# Reshaping a nanobody against a 4'-phosphopantetheinyl transferase superfamily protein

The target was a 4'-phosphopantetheinyl transferase superfamily protein from Cyanophyceae.

Target sequence: MLPSPPVSLSPSSPLLSQPWMQVETGLVCRRIYVDPKPENSLNPCHQELADLMLNDKEREIWDKLPEKGPRRRDRLFGRIAAKDAVRQWAKQVLNLEIAPVDIEILSTELGKPFLRCPSLEAMVPLPDISISHSRGYVVAALGRSRLGIDLERLGNIRFEDWIDAAFSPSELELLPSGNLLIALGFWCAKEAASKAVGTGLQGVPGKWAIASCSPDGKQVKVTHNNECFPVNIWYGDNEVLAICQC

Starting nanobody, numbered sequentially along the chain: QVQLVETGGGLVQPGGSLRLSCTASGFTFFGLENNWVRQAPGKGLEWLSLIALFMLYKSYADSVKGRFTISRDNAKNTLYLQMNSLQPDDTAVYFCARETDSNFFDFDVPKYHWGQGTQVTVSS

This is the structural model for those sequences.
């Protein structure tokens, strides 16, 4: 279901050539893979992509991010994925071509990304966006407010190293014994709901309680401050994607 | 209230070792990216290491790779930095840093919740 790993990046194209992601919810989702090795954060190709895709304000912010670690890479490709989604949506819905630099992705005080594009704002209400990163994969989704997504790649995660930190005993009773994918689904559901609200978990996952789960683990309800958040979960071979639209 | 407390600093001779600890209260380290950074006298902050959400990835700055090891104990809600083969230029205040939720990496500069730091001094 999810697109294959990328073949290459092209500085001459405003859109990456990697396949688009399809989901059942009618969202516009863009997935990009970039090798997560630390040396790739200093790759000169990333400078060229930043020149093409980021406006001056976004570029100034990006230039100030730490040169080492994943942050510069993830910020850049998160913005590229989000702008691809906006451009695809604008073409499909409005038959408009919009340059990447005319789309601005800003952050709230708590870090939630949001979209500015004055030419589109004059015509239609702008959709909500959500961005997630996991081990070199970046997904951006565009949809109706409030939207939150969370992508997690399994890798060699050991079940017992985190489960008691993530979940209360009552939540663990909902979890089929030993099922790492569904456990990650529960975790991603908490993340997606908290991102839809715009706060994130802030280190207190217990305040975002798993209240119920469908037998197949694909539909989860999260409660927070007496509000209920429905979350849809897609399970792949080595990953989980959670989507909260509320 | 959110609180981070670093311990384990001190004076050590070149070639020695120290283990720094950082204990969190008011939140869990699980679910966040956790970092060690340091500030040498008269210099800016230097990122040293991070440990990812599920401890599958640990990353290190080139200056400490092979000598420092980051780890986390979720049951004790404690982050560790094992420092070996210490040299005088490792002298600094060492900070445990909790970033805001990793899924909101959109700040102009990384926003950290900081401990007070622990002094490490490497000298004869």
């Amino acid at each position: 279901m999810l697109p294959s790993p990328p073949v290459s990046l092209s500085p001459s194209s405003p859109l990456l050539s990697q396949p688009w992601m399809q989901v059942e919810t009618g969202l516009v989702c863009r997935r990009i893979y970039v090798d997560p090795k630390p040396e790739n954060s200093l790759n000169p190709c990333h400078q060229e992509l930043a020149d093409l895709m980021l406006n001056d304000k976004e570029r100034e912010i990006w230039d100030k991010l730490p040169e080492k670690g994943p942050r510069r890479r993830d910020r850049l490709f998160g913005r590229i994925a989000a702008k691809d989604a906006v451009r695809q949506w604008a073409k499909q819905v409005l038959n408009l071509e919009i340059a990447p630099v005319d789309i601005e992705i800003l952050s709230t005080e708590l870090g939630k990304p949001f979209l500015r594009c004055p030419s589109l704002e004059a015509m239609v209400p702008l959709p909500d966006i959500s961005i997630s990163h996991s081990r070199g994969y970046v997904v951006a989704a565009l949809g109706r407010s409030r939207l939150g997504i969370d992508l997690e790649r399994l890798g060699n995660i050991r079940f017992e190293d985190w489960i008691d930190a993530a979940f209360s005993p009552s939540e663990l009773e909902l979890l089929p014994s030993g099922n790492l994918l569904i456990a990650l689904g529960f975790w991603c559901a908490k993340e997606a709901a908290s991102k839809a609200v715009g706060t994130g978990l802030q280190g207190v996952p217990g305040k975002w309680a798993i209240a119920s789960c469908s037998p197949d683990g694909k539909q989860v309800k999260v409660t927070h401050n007496n509000e209920c958040f429905p979350v849809n979960i897609w399970y792949g071979d080595n990953e989980v994607l959670a989507i909260c639209q509320c | 209230q959110v609180q981070l407390v670093e311990t384990g600093g001190g004076l050590v001779q070149p070639g020695g070792s120290l283990r720094l600890s950082c204990t969190a209260s008011g939140f869990t380290f699980f679910g966040l990216e956790n970092n060690w950074v340091r500030q040498a006298p008269g210099k800016g902050l230097e990122w040293l290491s991070l440990i990812a959400l599920f401890m599958l990835y640990k990353s290190y700055a080139d200056s400490v790779k092979g000598r420092f090891t980051i780890s986390r104990d979720n049951a004790k809600n404690t982050l560790y930095l094992q420092m070996n083969s210490l040299q005088p230029d490792d002298t600094a205040v060492y900070f445990c840093a909790r970033e805001t939720d990793s899924n909101f990496f959109d700040f102009d500069v990384p926003k950290y919740h900081w401990g007070q730091g622990t002094q490490v001094t490497v000298s004869s």

All structures here were computed, so every effect on binding is a prediction rather than a measurement.

## CDR3 and the surface around target H133

The first candidate carried F107Y and P110D in CDR3. Binder F107 had rested against target L110 and G111, with a backbone hydrogen bond to R75, while P110 had touched target P66.

The calculation strongly favored the pair, which became the template for further mutations. In a shifted pose, Y107 lay against target L65, R71, R75 and H133 and hydrogen-bonded to that histidine. D110 formed a salt bridge with target K64. The added hydroxyl and charge both plausibly helped, but their contributions could not be separated.

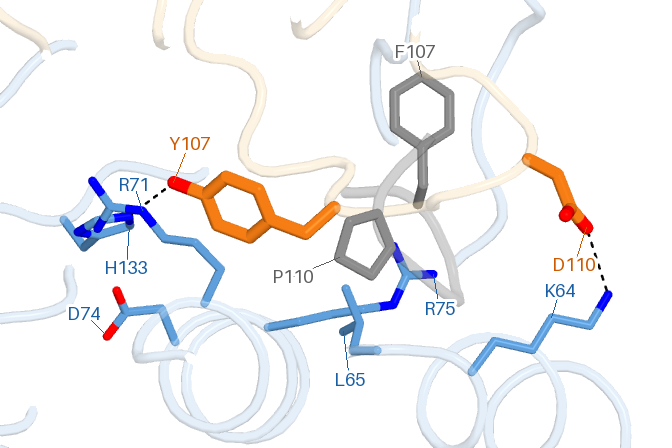
F107Y and P110D near target K64, R71, R75 and H133, with old side chains gray, new ones orange and target residues blue. The close-ups each come from a single predicted structure, whose polar contacts are dashed; some don't hold up in repeat predictions, and the text doesn't count them.

Next came F104D with Y107Q. Binder F104 had covered a broad target patch comprising L110 to K112, K195 and G198 to G200, while Y107 had sat beside target H133.

This candidate was strongly disfavored. D104 gained a salt bridge with target K195 but approached the negatively charged D150, and Q107 made only a hydrogen bond to the target L110 backbone. The new polar contacts probably could not replace the lost aromatic surfaces.

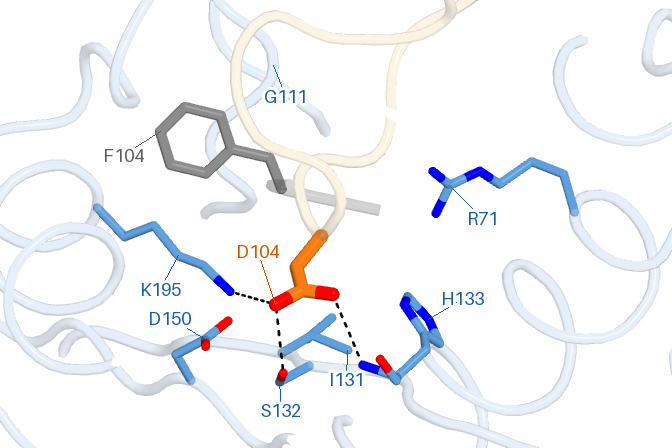
F104D with target S132, H133, D150 and K195.

F30M and Y107E were then combined. In CDR1, F30 had touched target A165 and A166, while the Y107 ring had lain against target R71, R75 and H133.

The calculation disfavored them by a wide margin. M30 retained only target A165, and E107 made a backbone hydrogen bond to target R71 without forming a salt bridge. Arginines offer flat groups and hydrocarbon stems as well as charge, which may explain why a ring suited this site.

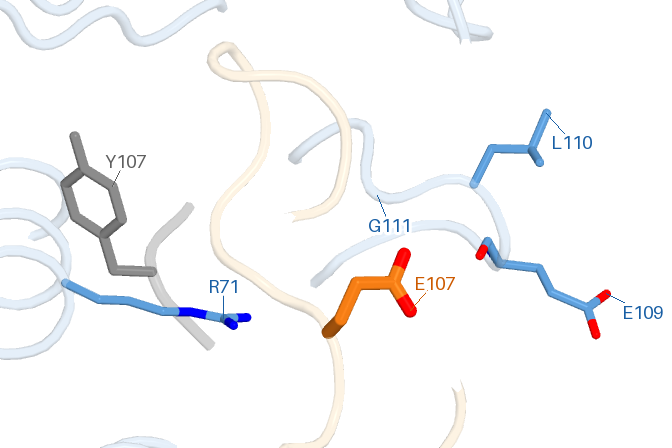
Y107E with target R71, E109, L110 and G111.

Another candidate paired L56Y with Y107N. In CDR2, L56 had contacted target I157 and W162, while Y107 had spanned target L65, R71, R75 and H133.

It too was heavily disfavored. Y56 reached target R135 and I157, but N107 only grazed its neighbors. Glutamine, glutamate and asparagine had all lost the tyrosine's packing, suggesting a need for the ring, although each came with a second mutation.

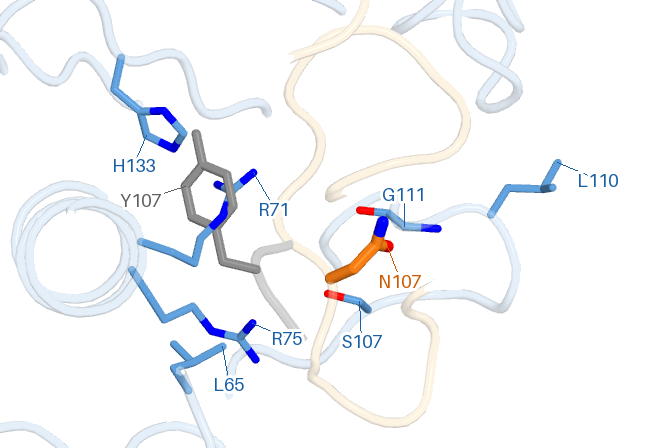
Y107N among target L65, R71, R75 and H133.

## CDR1 and CDR2 near target G203 and W187

T28L and L32Q both altered CDR1. Binder T28 had only brushed target G203, whereas L32 had rested against it.

The pair was strongly disfavored by the calculation. L28 remained peripheral, and Q32 made only faint contact with target Q202 and G203. Losing the leucine's packing may have mattered, but that contact also vanished in candidates that suffered no penalty, so it did not explain the size of the effect.

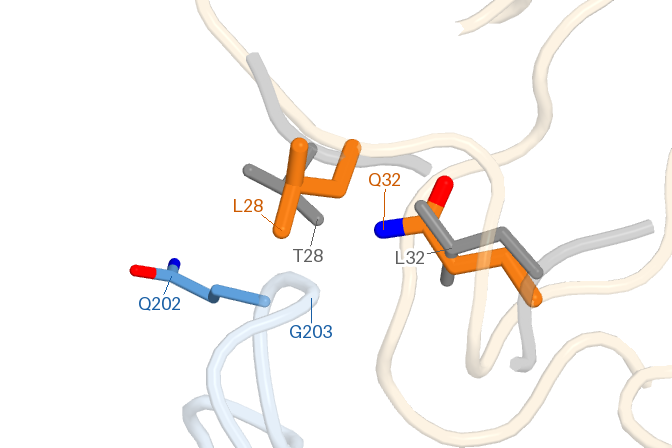
T28L and L32Q beside target Q202 and G203.

In CDR2, L53V accompanied F54P. Binder L53 had lightly touched target E152, and F54 had leaned on target W162, A166 and W187.

The calculation was indifferent, and the template stayed. V53 reached target W187, while P54 contacted target E152, W162 and W187. Smaller nonpolar side chains apparently covered these tryptophans about as well as the originals.

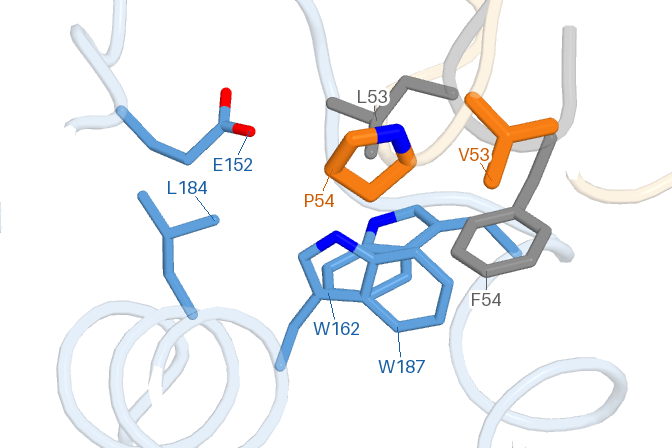
L53V and F54P with target E152, W162, L184 and W187.

## CDR2 and CDR3 across the target surface

Y57M and F105Y followed. Binder Y57 had skimmed target R71 and R135, and F105 had lain along target I131, S132 and H133.

This candidate was neither favored nor disfavored and was not kept. M57 had no lasting contact, while Y105 stayed against target I131 and H133. Position 57 probably had little to lose, and position 105 preserved its ring.

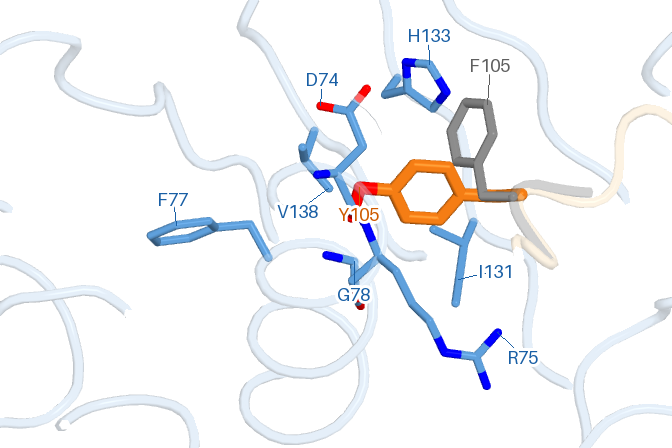
F105Y near target D74, R75, I131 and H133.

L53D was paired with V109Y. Binder L53 had been at the fringe of target E152, and V109 had contacted target K64 and L65.

Again the calculation showed no preference, leaving the template unchanged. D53 placed a negative charge near target E152, while Y109 lay against target L65 and P66. Repulsion might have offset a gain from the ring, or both mutations might have mattered little.

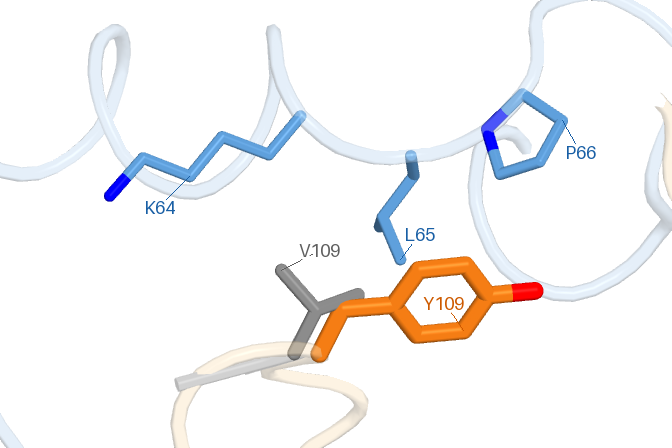
V109Y beside target K64, L65 and P66.

F104S and F105W changed adjacent CDR3 rings. F104 had covered the target patch around G111, K195 and G200, and F105 had followed target I131 to H133.

The calculation disfavored this combination. S104 scarcely reached target G111, and W105 found no stable partner. Like aspartate earlier, serine probably offered too little surface at 104, and the larger ring next door did not fill the gap.

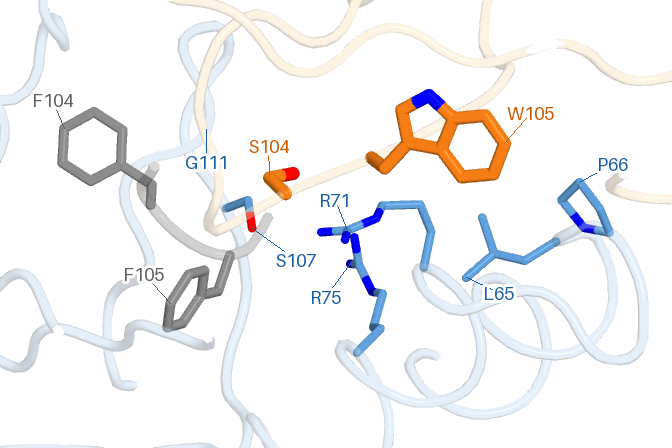
F104S and F105W with target L65, R71, R75 and G111.

The next candidate contained Y57F and K111E. Binder Y57 had made glancing contact with target R71 and R135, while binder K111 had hydrogen-bonded to the target T108 backbone.

These mutations were strongly disfavored. F57 settled against target R135, but E111 had no steady contact, and binder F104 and F105 lost some packing. Glutamate cannot donate lysine's hydrogen bond, and another acid may have unsettled an already acidic CDR3. A contribution from Y57F could not be excluded.

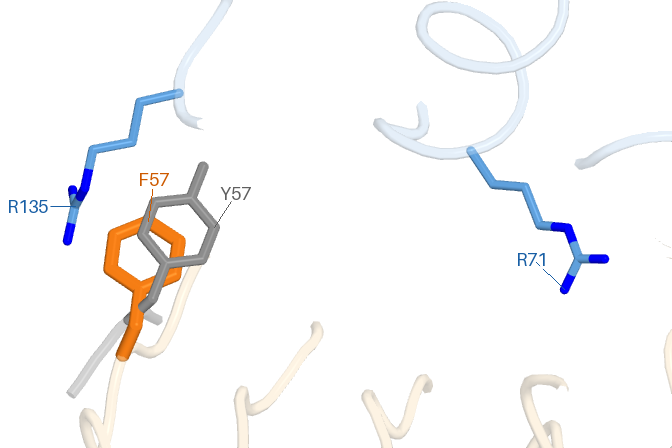
Y57F with target R71 and R135.

## The charged stretch of CDR3 and the neighboring loops

L56D came with D110E. Binder L56 had touched target I157 and W162, and D110 had formed a salt bridge with target K64.

The candidate was disfavored relative to the template. Yet E110 kept the bridge, and D56 gained one with target R135, plus hydrogen bonds to the backbones of N156 and I157. The cost of stripping water from aspartate, or the loss of binder Y107's contact with target R71, may have outweighed these gains.

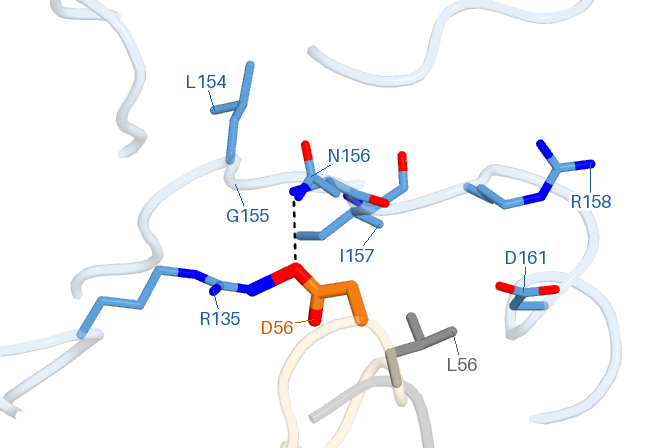
L56D near target R135, N156 and I157.

F30H and D108Y were tested together. Binder F30 had rested on target A165 and A166, and D108 against target I61.

The calculation disfavored the pair. Y108 contacted target I61 and R75, but H30 had no lasting partner, and in the shifted pose binder F104 lost target L110 and G111. As with methionine, replacing F30 reduced contact with the alanines, though the CDR3 rearrangement was an equally plausible cause.

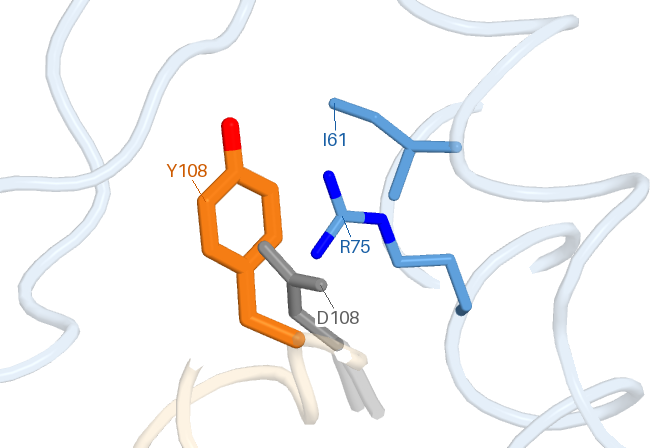
D108Y beside target I61 and R75.

D106E and Y112F both lay in CDR3. D106 had formed a salt bridge with target R75, hydrogen-bonded to S107 and touched G111. Binder Y112 had only grazed target L65.

This candidate was also disfavored. E106 kept its partners and added a salt bridge with target R79, while F112 remained marginal. Binder F105 lost contact with target S132, but the contacts offered no clear explanation.

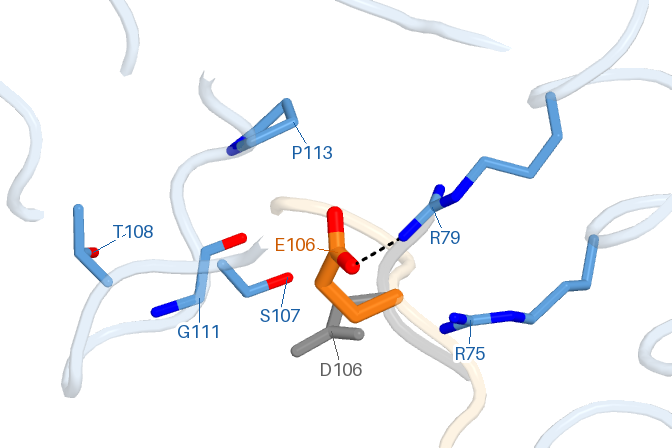
D106E with target R75, R79, S107 and G111.

G31A was combined with K111H. In CDR1, G31 had lacked any steady target contact, while binder K111 had hydrogen-bonded to the target T108 backbone.

The calculation favored this candidate, making it the new template. A31 touched target W187, and binder H111 only brushed target G111. The pose shifted, bringing binder F29 against target L201, Y57 against target R135 and D101 against target Q202. The added methyl group and the new seating may both have helped, though neither mutation was tested alone. The lysine's hydrogen bond was dispensable here, suggesting that its loss alone did not explain the result with K111E.

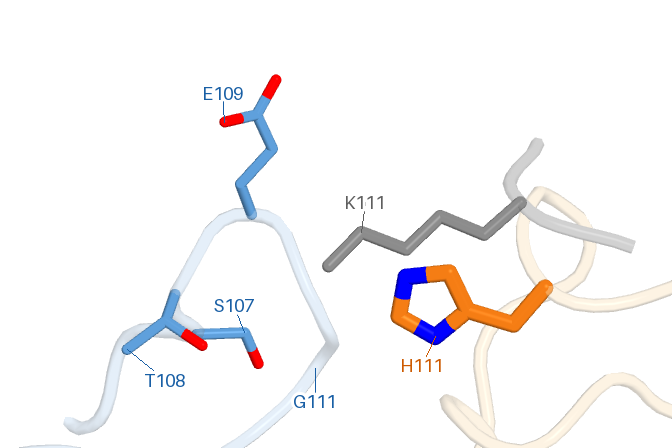
K111H near target S107, T108, E109 and G111.

## The interface as a whole

The best design carried G31A, F107Y, P110D and K111H. It was strongly favored over the starting nanobody, and its interface was predicted with confidence.

Final sequence: QVQLVETGGGLVQPGGSLRLSCTASGFTFFALENNWVRQAPGKGLEWLSLIALFMLYKSYADSVKGRFTISRDNAKNTLYLQMNSLQPDDTAVYFCARETDSNFFDYDVDHYHWGQGTQVTVSS

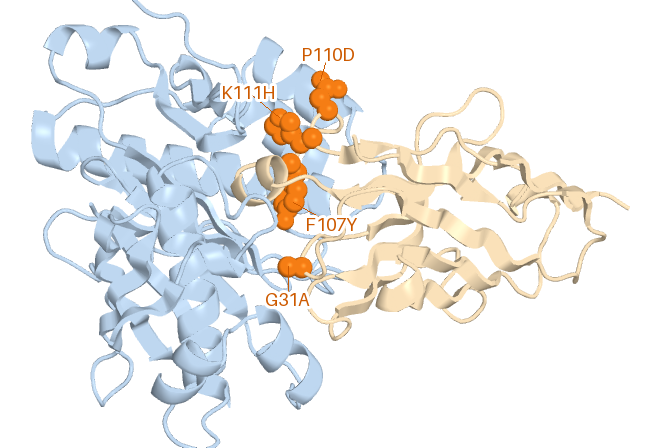
The final complex, with the target pale blue, the binder pale orange and side chains that differ from the start shown as orange spheres.

The predictions favored a CDR3 that mixed aromatic rings with well-placed acids. Tyrosine at 107 lay against target R71, D74 and H133, and aspartate at 106 paired with target R75 and R79. A phenylalanine covered the target patch around G111, K195 and G198 to G200, a role filled by F104 earlier and F105 in the final pose. D110 arrived in a favored pair, although its salt bridge was not among the final contacts.

Outside CDR3, the favored design placed nonpolar side chains at 29, 30, 31 and 54 against target L201, A165, W187 and W162, with some latitude in size at 54. Binder E33 and E46 paired with target R71 and K68, respectively, while framework L45 and W47 lay along the target loop from P66 to P70.

With the caveat that mutations always came in pairs, the predictions argued against smaller polar replacements at 104 and 107, acids at 56 and 111, replacing F30, lengthening D106, and combining T28L with L32Q. Overall, they favored preserving aromatic coverage of this target over simply adding salt bridges.